Interviewer: The target is a DUF2190 domain-containing protein from Pseudomonadota: MRNHGLVKTFFAAAAFEGYRIVKFGADDDTVALATAPADKSLGVVDMLGASAAGVSCDIVLTGIAEVEYGGPVTRNDDLTADAQGRAVVAASGNRIIGKAMATGVLGDIGSVLLDRGVAA

The starting nanobody, numbered sequentially like the target, is: QVQLQESGGGLVQAGGSLRLSCAASAAVSSFRAVGWYRQAPGKERAAAAAAYSDGYTRAADSVKGRFTISRDNAKNTVYLQMNSLKPEDTAVYYCAALGRSPPRRLYWGQGTQVTVSS

Structure prediction before any mutation:
Amino acid sequence: MRNHGLVKTFFAAAAFEGYRIVKFGADDDTVALATAPADKSLGVVDMLGASAAGVSCDIVLTGIAEVEYGGPVTRNDDLTADAQGRAVVAASGNRIIGKAMATGVLGDIGSVLLDRGVAA
Amino acid sequence: QVQLQESGGGLVQAGGSLRLSCAASAAVSSFRAVGWYRQAPGKERAAAAAAYSDGYTRAADSVKGRFTISRDNAKNTVYLQMNSLKPEDTAVYYCAALGRSPPRRLYWGQGTQVTVSS
């Protein structure tokens, strides 16, 4: 389900698929793929992703975003980024992008309520 | 299972226009998102335009201002209006949709060829 609050346009540091978790890149207007649970995840890129470095991309910053799952996810799990910027269940101490709004499996386009923090 | 079928491709001269259609087997109003992707020879498939259930639409930088995605719920069809076509727009164009119900995957059409001659 898509019920985003704030969407902002950024420039991509590299190519990446749609529905992936991103973090800040080198400056205020640039995002890169989040690739680890320790990354300070910012939001989720929309369906379009980014086809190359330097192109504009829309990042969902608040509300409910669609995100690709990188493994089994149960509704209400805390989610973090895997090596491909997909959402996986966070372990204690991981940075989280938000809470799963839908149960799913690897490759599903699931839903996340964006609520950045650290998993307990 | 959702089936998507593209049509409207063909040969067009640079500067021309073309409208692609994507007929869906499920109600278009029920999709969370619909999009058009394209794959040029020797390149990876890339998104060109998307429309979301809240009415928000977006186009990639390379086609912004020239391509417009829209829906016609009565005809159960998604459109891509392509104006000011350039030879670099030559590609196979694919319709994609994200449904509201499981399985929560992108459904893809088979594609339609667009060729823009100079």

Designer: All structures and binding effects here are computed predictions, not experimental measurements.

Interviewer: What does p.Asp54Ser do in the binder's CDR2?

Designer: Computed binding goes down sharply, so Asp54 stays. The aspartate forms a salt bridge with target Arg2 and a hydrogen bond with target His4. With serine, no reliable binding arrangement emerges, probably because a short, neutral side chain cannot replace that charge pairing.

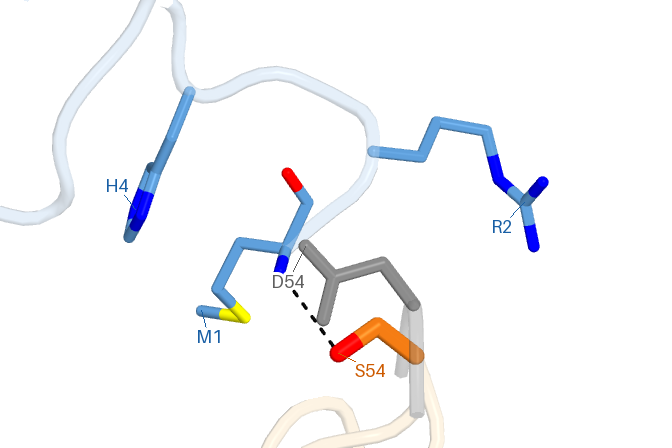
The p.Asp54Ser site, with the old side chain gray, the new one orange, and target Met1, Arg2 and His4 blue. Dashes in these pictures mark polar contacts in a single prediction; the text follows the consensus of the predictions, so the two can differ.

Interviewer: And p.Ala50Val, also in CDR2?

Designer: It scores above the start and becomes the incumbent. Both residues rest against target Met47 and Leu48, but valine's extra methyl groups may fill this hydrophobic patch better. Elsewhere, binder Tyr56 gains contact with target Arg2, while some contacts disappear, including binder Tyr37's hydrogen bond to the target Met47 backbone.

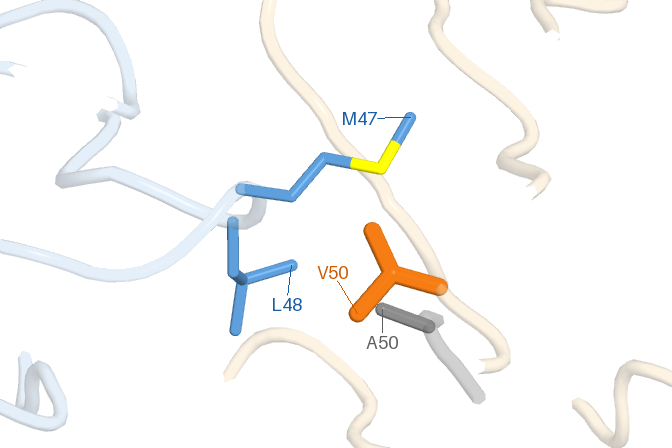
The p.Ala50Val mutation beside target Met47 and Leu48.

Interviewer: How does p.Leu98Phe/p.Pro103Glu fare in CDR3?

Designer: It is predicted to destabilize the complex greatly and is dropped. In the incumbent, Leu98 lies against target Ile109 and Pro103 grazes target Asp108; the variant cannot be placed reliably. Phenylalanine might crowd the site, or glutamate might repel Asp108, but the trial cannot separate them.

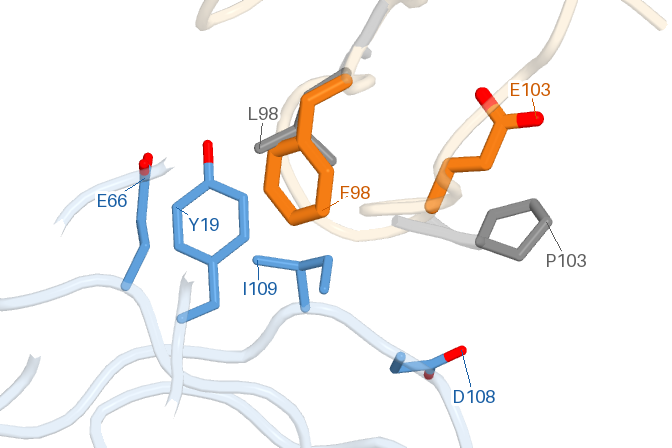
The p.Leu98Phe/p.Pro103Glu variant overlaid on the incumbent's pose, near target Tyr19, Glu66, Asp108 and Ile109.

Interviewer: What about p.Arg58Glu in CDR2?

Designer: It scores far below the incumbent. Binder Arg58 forms salt bridges with target Asp46 and Asp58 and leans on target Leu48. Glutamate yields no dependable pose, plausibly because both aspartates repel it.

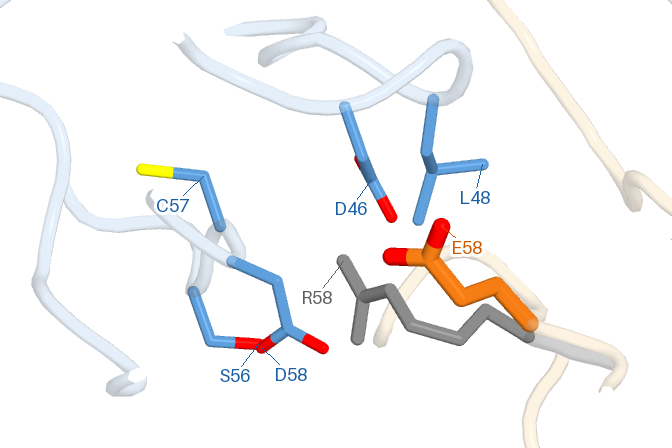
The p.Arg58Glu variant overlaid on the incumbent's pose, near target Asp46, Leu48 and Asp58.

Interviewer: What happens with p.Val50Ser?

Designer: Computed binding goes down steeply. Valine's contacts with target Met47 and Leu48 give way to an uncertain pose. A small, polar side chain probably suits these greasy neighbours poorly, since burying a hydroxyl without a partner is costly.

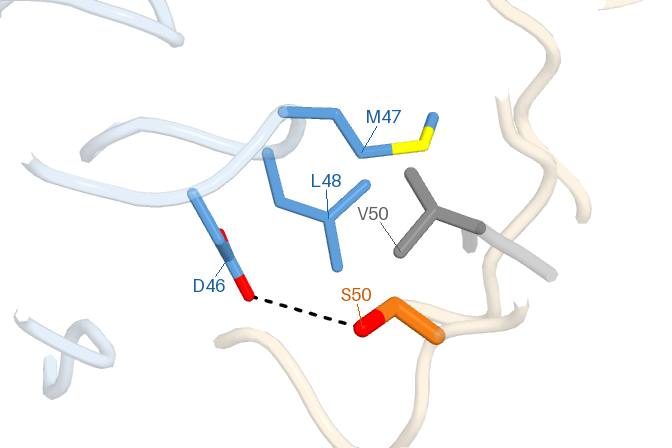
The p.Val50Ser mutation beside target Asp46, Met47 and Leu48.

Interviewer: And p.Val34Tyr/p.Arg100Trp, spanning CDR1 and CDR3?

Designer: The pair is predicted to stabilize the complex, and both mutations carry forward. Binder residue 34 only brushes target Met47, before and after. Arg100 has no lasting target contact, whereas Trp100 settles against target Met1. That nonpolar contact could explain the gain, though neither mutation is tried alone.

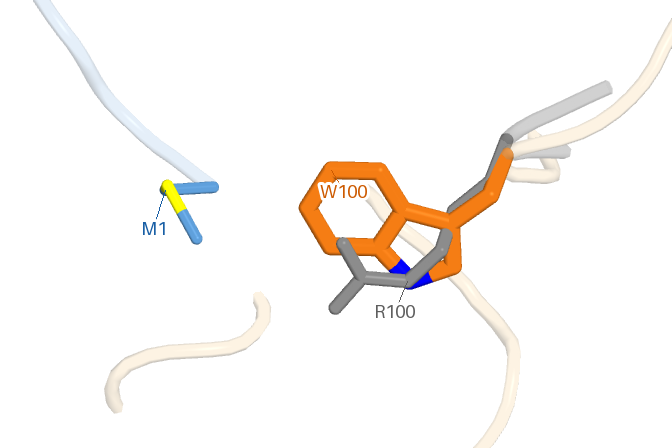
The p.Arg100Trp mutation beside target Met1.

Interviewer: What does p.Leu98His do?

Designer: Computed binding goes up, making this the incumbent. Histidine keeps leucine's contact with target Ile109 and also meets target Tyr19, forming a hydrogen bond. A compact ring with polar nitrogens seems to suit a site offering both a nonpolar surface and a hydrogen-bond partner.

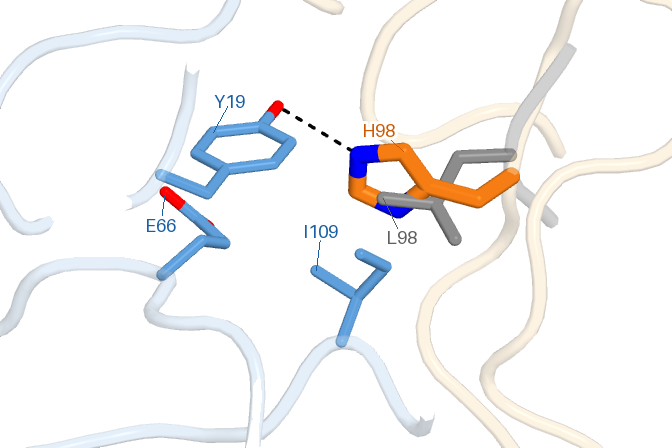
The p.Leu98His mutation among target Tyr19, Glu66 and Ile109.

Interviewer: How about p.Arg58Phe?

Designer: It scores far below the incumbent. Arginine pairs with target Asp46 and Asp58, while the phenylalanine variant has no trustworthy placement. A broad, rigid ring may fit badly between those acidic side chains.

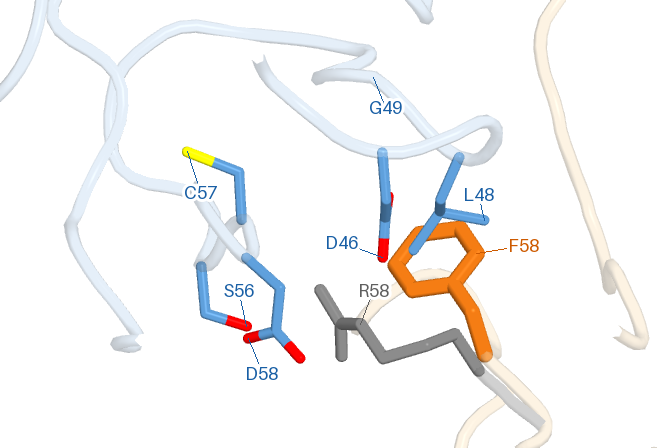
The p.Arg58Phe variant overlaid on the incumbent's pose, near target Asp46, Leu48 and Asp58.

Interviewer: What follows from p.Arg104Met/p.Arg105Asp in CDR3?

Designer: Computed binding goes down heavily, so both arginines stay. Binder Arg104 touches target Ala102 and Asp108 and makes a backbone-to-backbone hydrogen bond with target Ile109. Binder Arg105 hydrogen-bonds to the target backbone at Leu106 and Gly107 and forms a salt bridge with Asp108. The variant's pose is unresolved. Charge reversal beside Asp108 is a plausible cause, but the mutations come together.

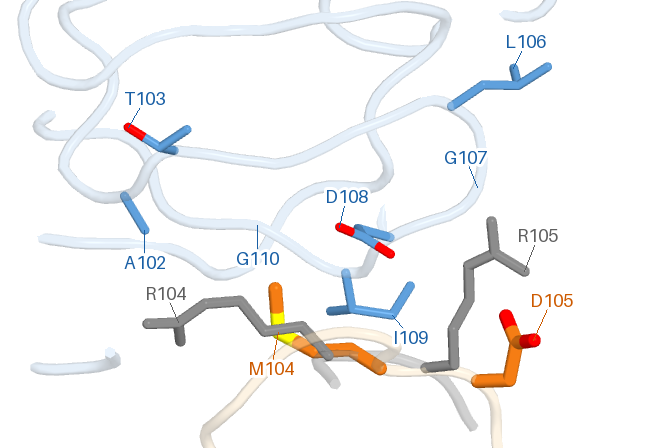
The p.Arg104Met/p.Arg105Asp pair beside target Ala102, Leu106, Gly107, Asp108 and Ile109.

Interviewer: And p.Tyr52Trp in CDR2?

Designer: It scores about level with the incumbent, which stays. Tyrosine contacts target His4 and Met47 and hydrogen-bonds to the latter's backbone. Tryptophan instead lies against target Arg2, Asp46 and Met47 and hydrogen-bonds to target Glu66, apparently an even trade.

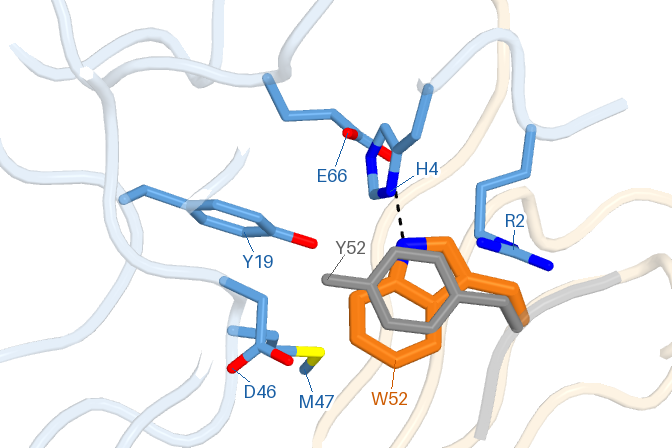
The p.Tyr52Trp mutation among target Arg2, His4, Asp46, Met47 and Glu66.

Interviewer: What does p.Arg58Leu give?

Designer: Computed binding is essentially unchanged, and arginine is retained. Leucine rests against target Asp46 and Leu48 without the salt bridges. Hydrogen bonds from binder Tyr56 to target Asp58 and from binder Lys64 to target Ser56 also vanish. Positive charge therefore looks dispensable here, perhaps because aliphatic packing compensates where phenylalanine's ring cannot.

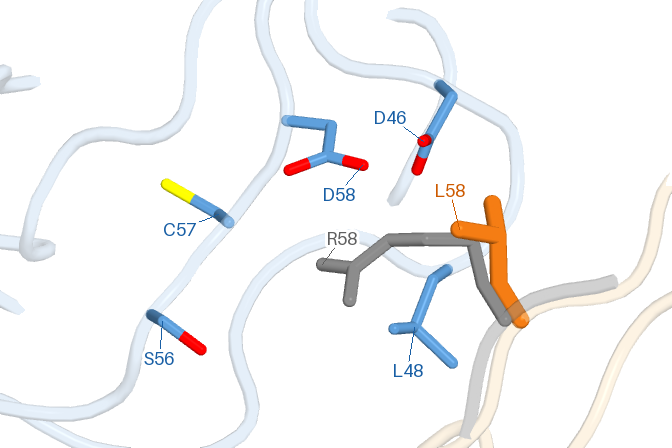
The p.Arg58Leu mutation beside target Asp46, Leu48, Ser56 and Asp58.

Interviewer: And p.Arg58Lys?

Designer: It roughly ties with the incumbent and is not adopted. Lysine preserves the salt bridges to target Asp46 and Asp58 and the contact with target Leu48, although the same binder Tyr56 and Lys64 hydrogen bonds disappear. Another long, flexible cation seems to serve equally well.

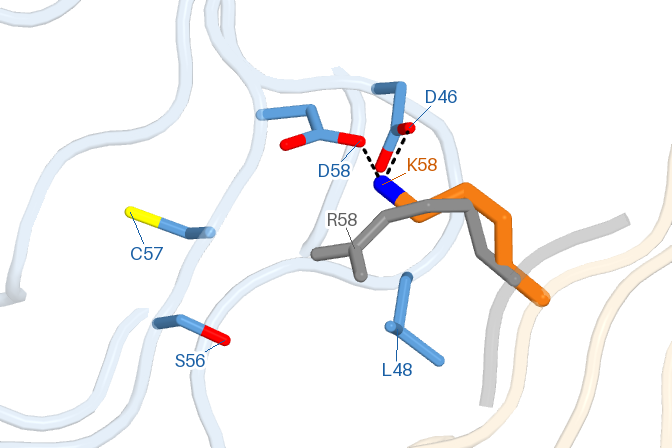
The p.Arg58Lys mutation beside target Asp46, Leu48, Ser56 and Asp58.

Interviewer: What about the reversion p.Val50Ala?

Designer: It is predicted to destabilize the complex, so valine stays. Alanine still reaches target Met47 but loses target Leu48, supporting the idea that this position needs enough hydrophobic bulk to cover both.

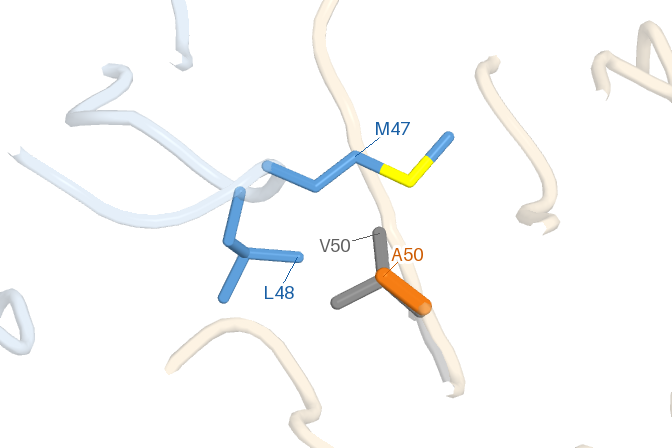
The p.Val50Ala mutation beside target Met47 and Leu48.

Interviewer: How does p.Tyr34Phe fare in CDR1?

Designer: Computed binding holds about steady, and tyrosine remains. Either ring only skims target Met47, so the hydroxyl appears to contribute little.

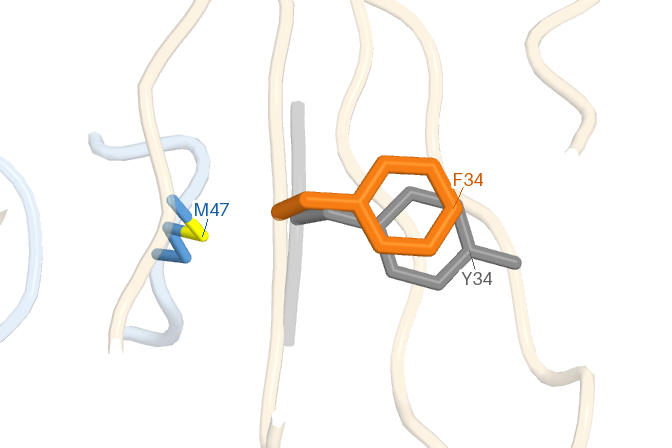
The p.Tyr34Phe mutation near target Met47.

Interviewer: And next door, p.Gly35Met?

Designer: It scores far below the incumbent. Glycine hardly reaches target Met47, whereas methionine presses against it, and binder Tyr37 loses its own contact there. Binder Arg104 gains contact with target Ile109, but the added bulk probably disrupts the fit around Met47.

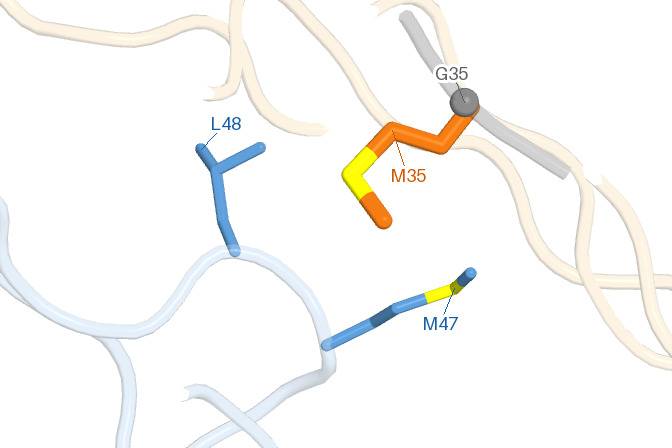
The p.Gly35Met mutation beside target Met47 and Leu48.

Interviewer: What does p.Arg104Phe do?

Designer: It is predicted to leave the complex about as stable, so the incumbent stands. Phenylalanine loses contact with target Ala102 but still touches target Asp108 and keeps the backbone hydrogen bond with target Ile109. The main chain seems to matter more here than the charge.

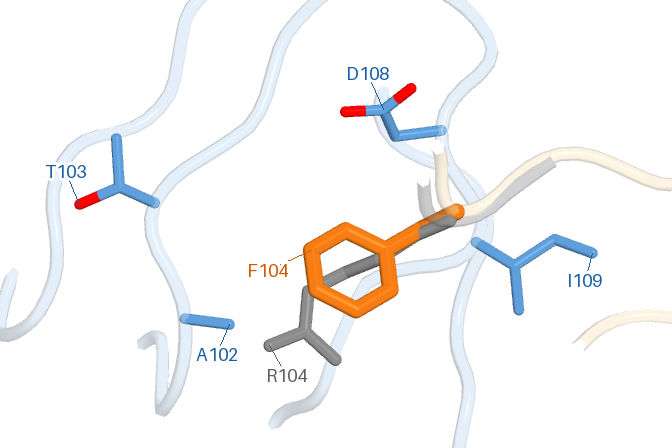
The p.Arg104Phe mutation beside target Ala102, Asp108 and Ile109.

Interviewer: Which design comes out best overall?

Designer: The one carrying p.Val34Tyr/p.Ala50Val/p.Leu98His/p.Arg100Trp, which scores far above the start and has a confidently predicted interface: QVQLQESGGGLVQAGGSLRLSCAASAAVSSFRAYGWYRQAPGKERAAAAVAYSDGYTRAADSVKGRFTISRDNAKNTVYLQMNSLKPEDTAVYYCAAHGWSPPRRLYWGQGTQVTVSS

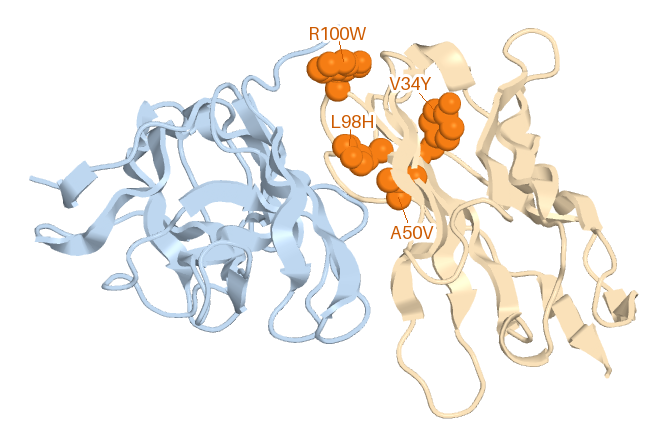
The final complex, with the target pale blue, the binder pale orange and side chains that differ from the start as orange spheres.

Interviewer: What does this target want from a binder?

Designer: The predictions favor a snug hydrophobic fit around target Met47 and Leu48, supplied by binder Val50 with Tyr37, Ala47 and an aromatic at 52, while Gly35 leaves room. Around that patch, they favor binder Asp54 facing target Arg2, binder His98 against target Tyr19 and Ile109, and probably binder Arg105 facing target Asp108. Binder Trp100 against target Met1 is favored in combination with Tyr34. Binder position 58 accepts arginine, lysine or leucine, and 104 accepts arginine or phenylalanine with its backbone bond intact.

In the binder, the predictions argue against serine at 54, serine or alanine at 50, glutamate or phenylalanine at 58, methionine at 35, and the pairs p.Leu98Phe/p.Pro103Glu and p.Arg104Met/p.Arg105Asp.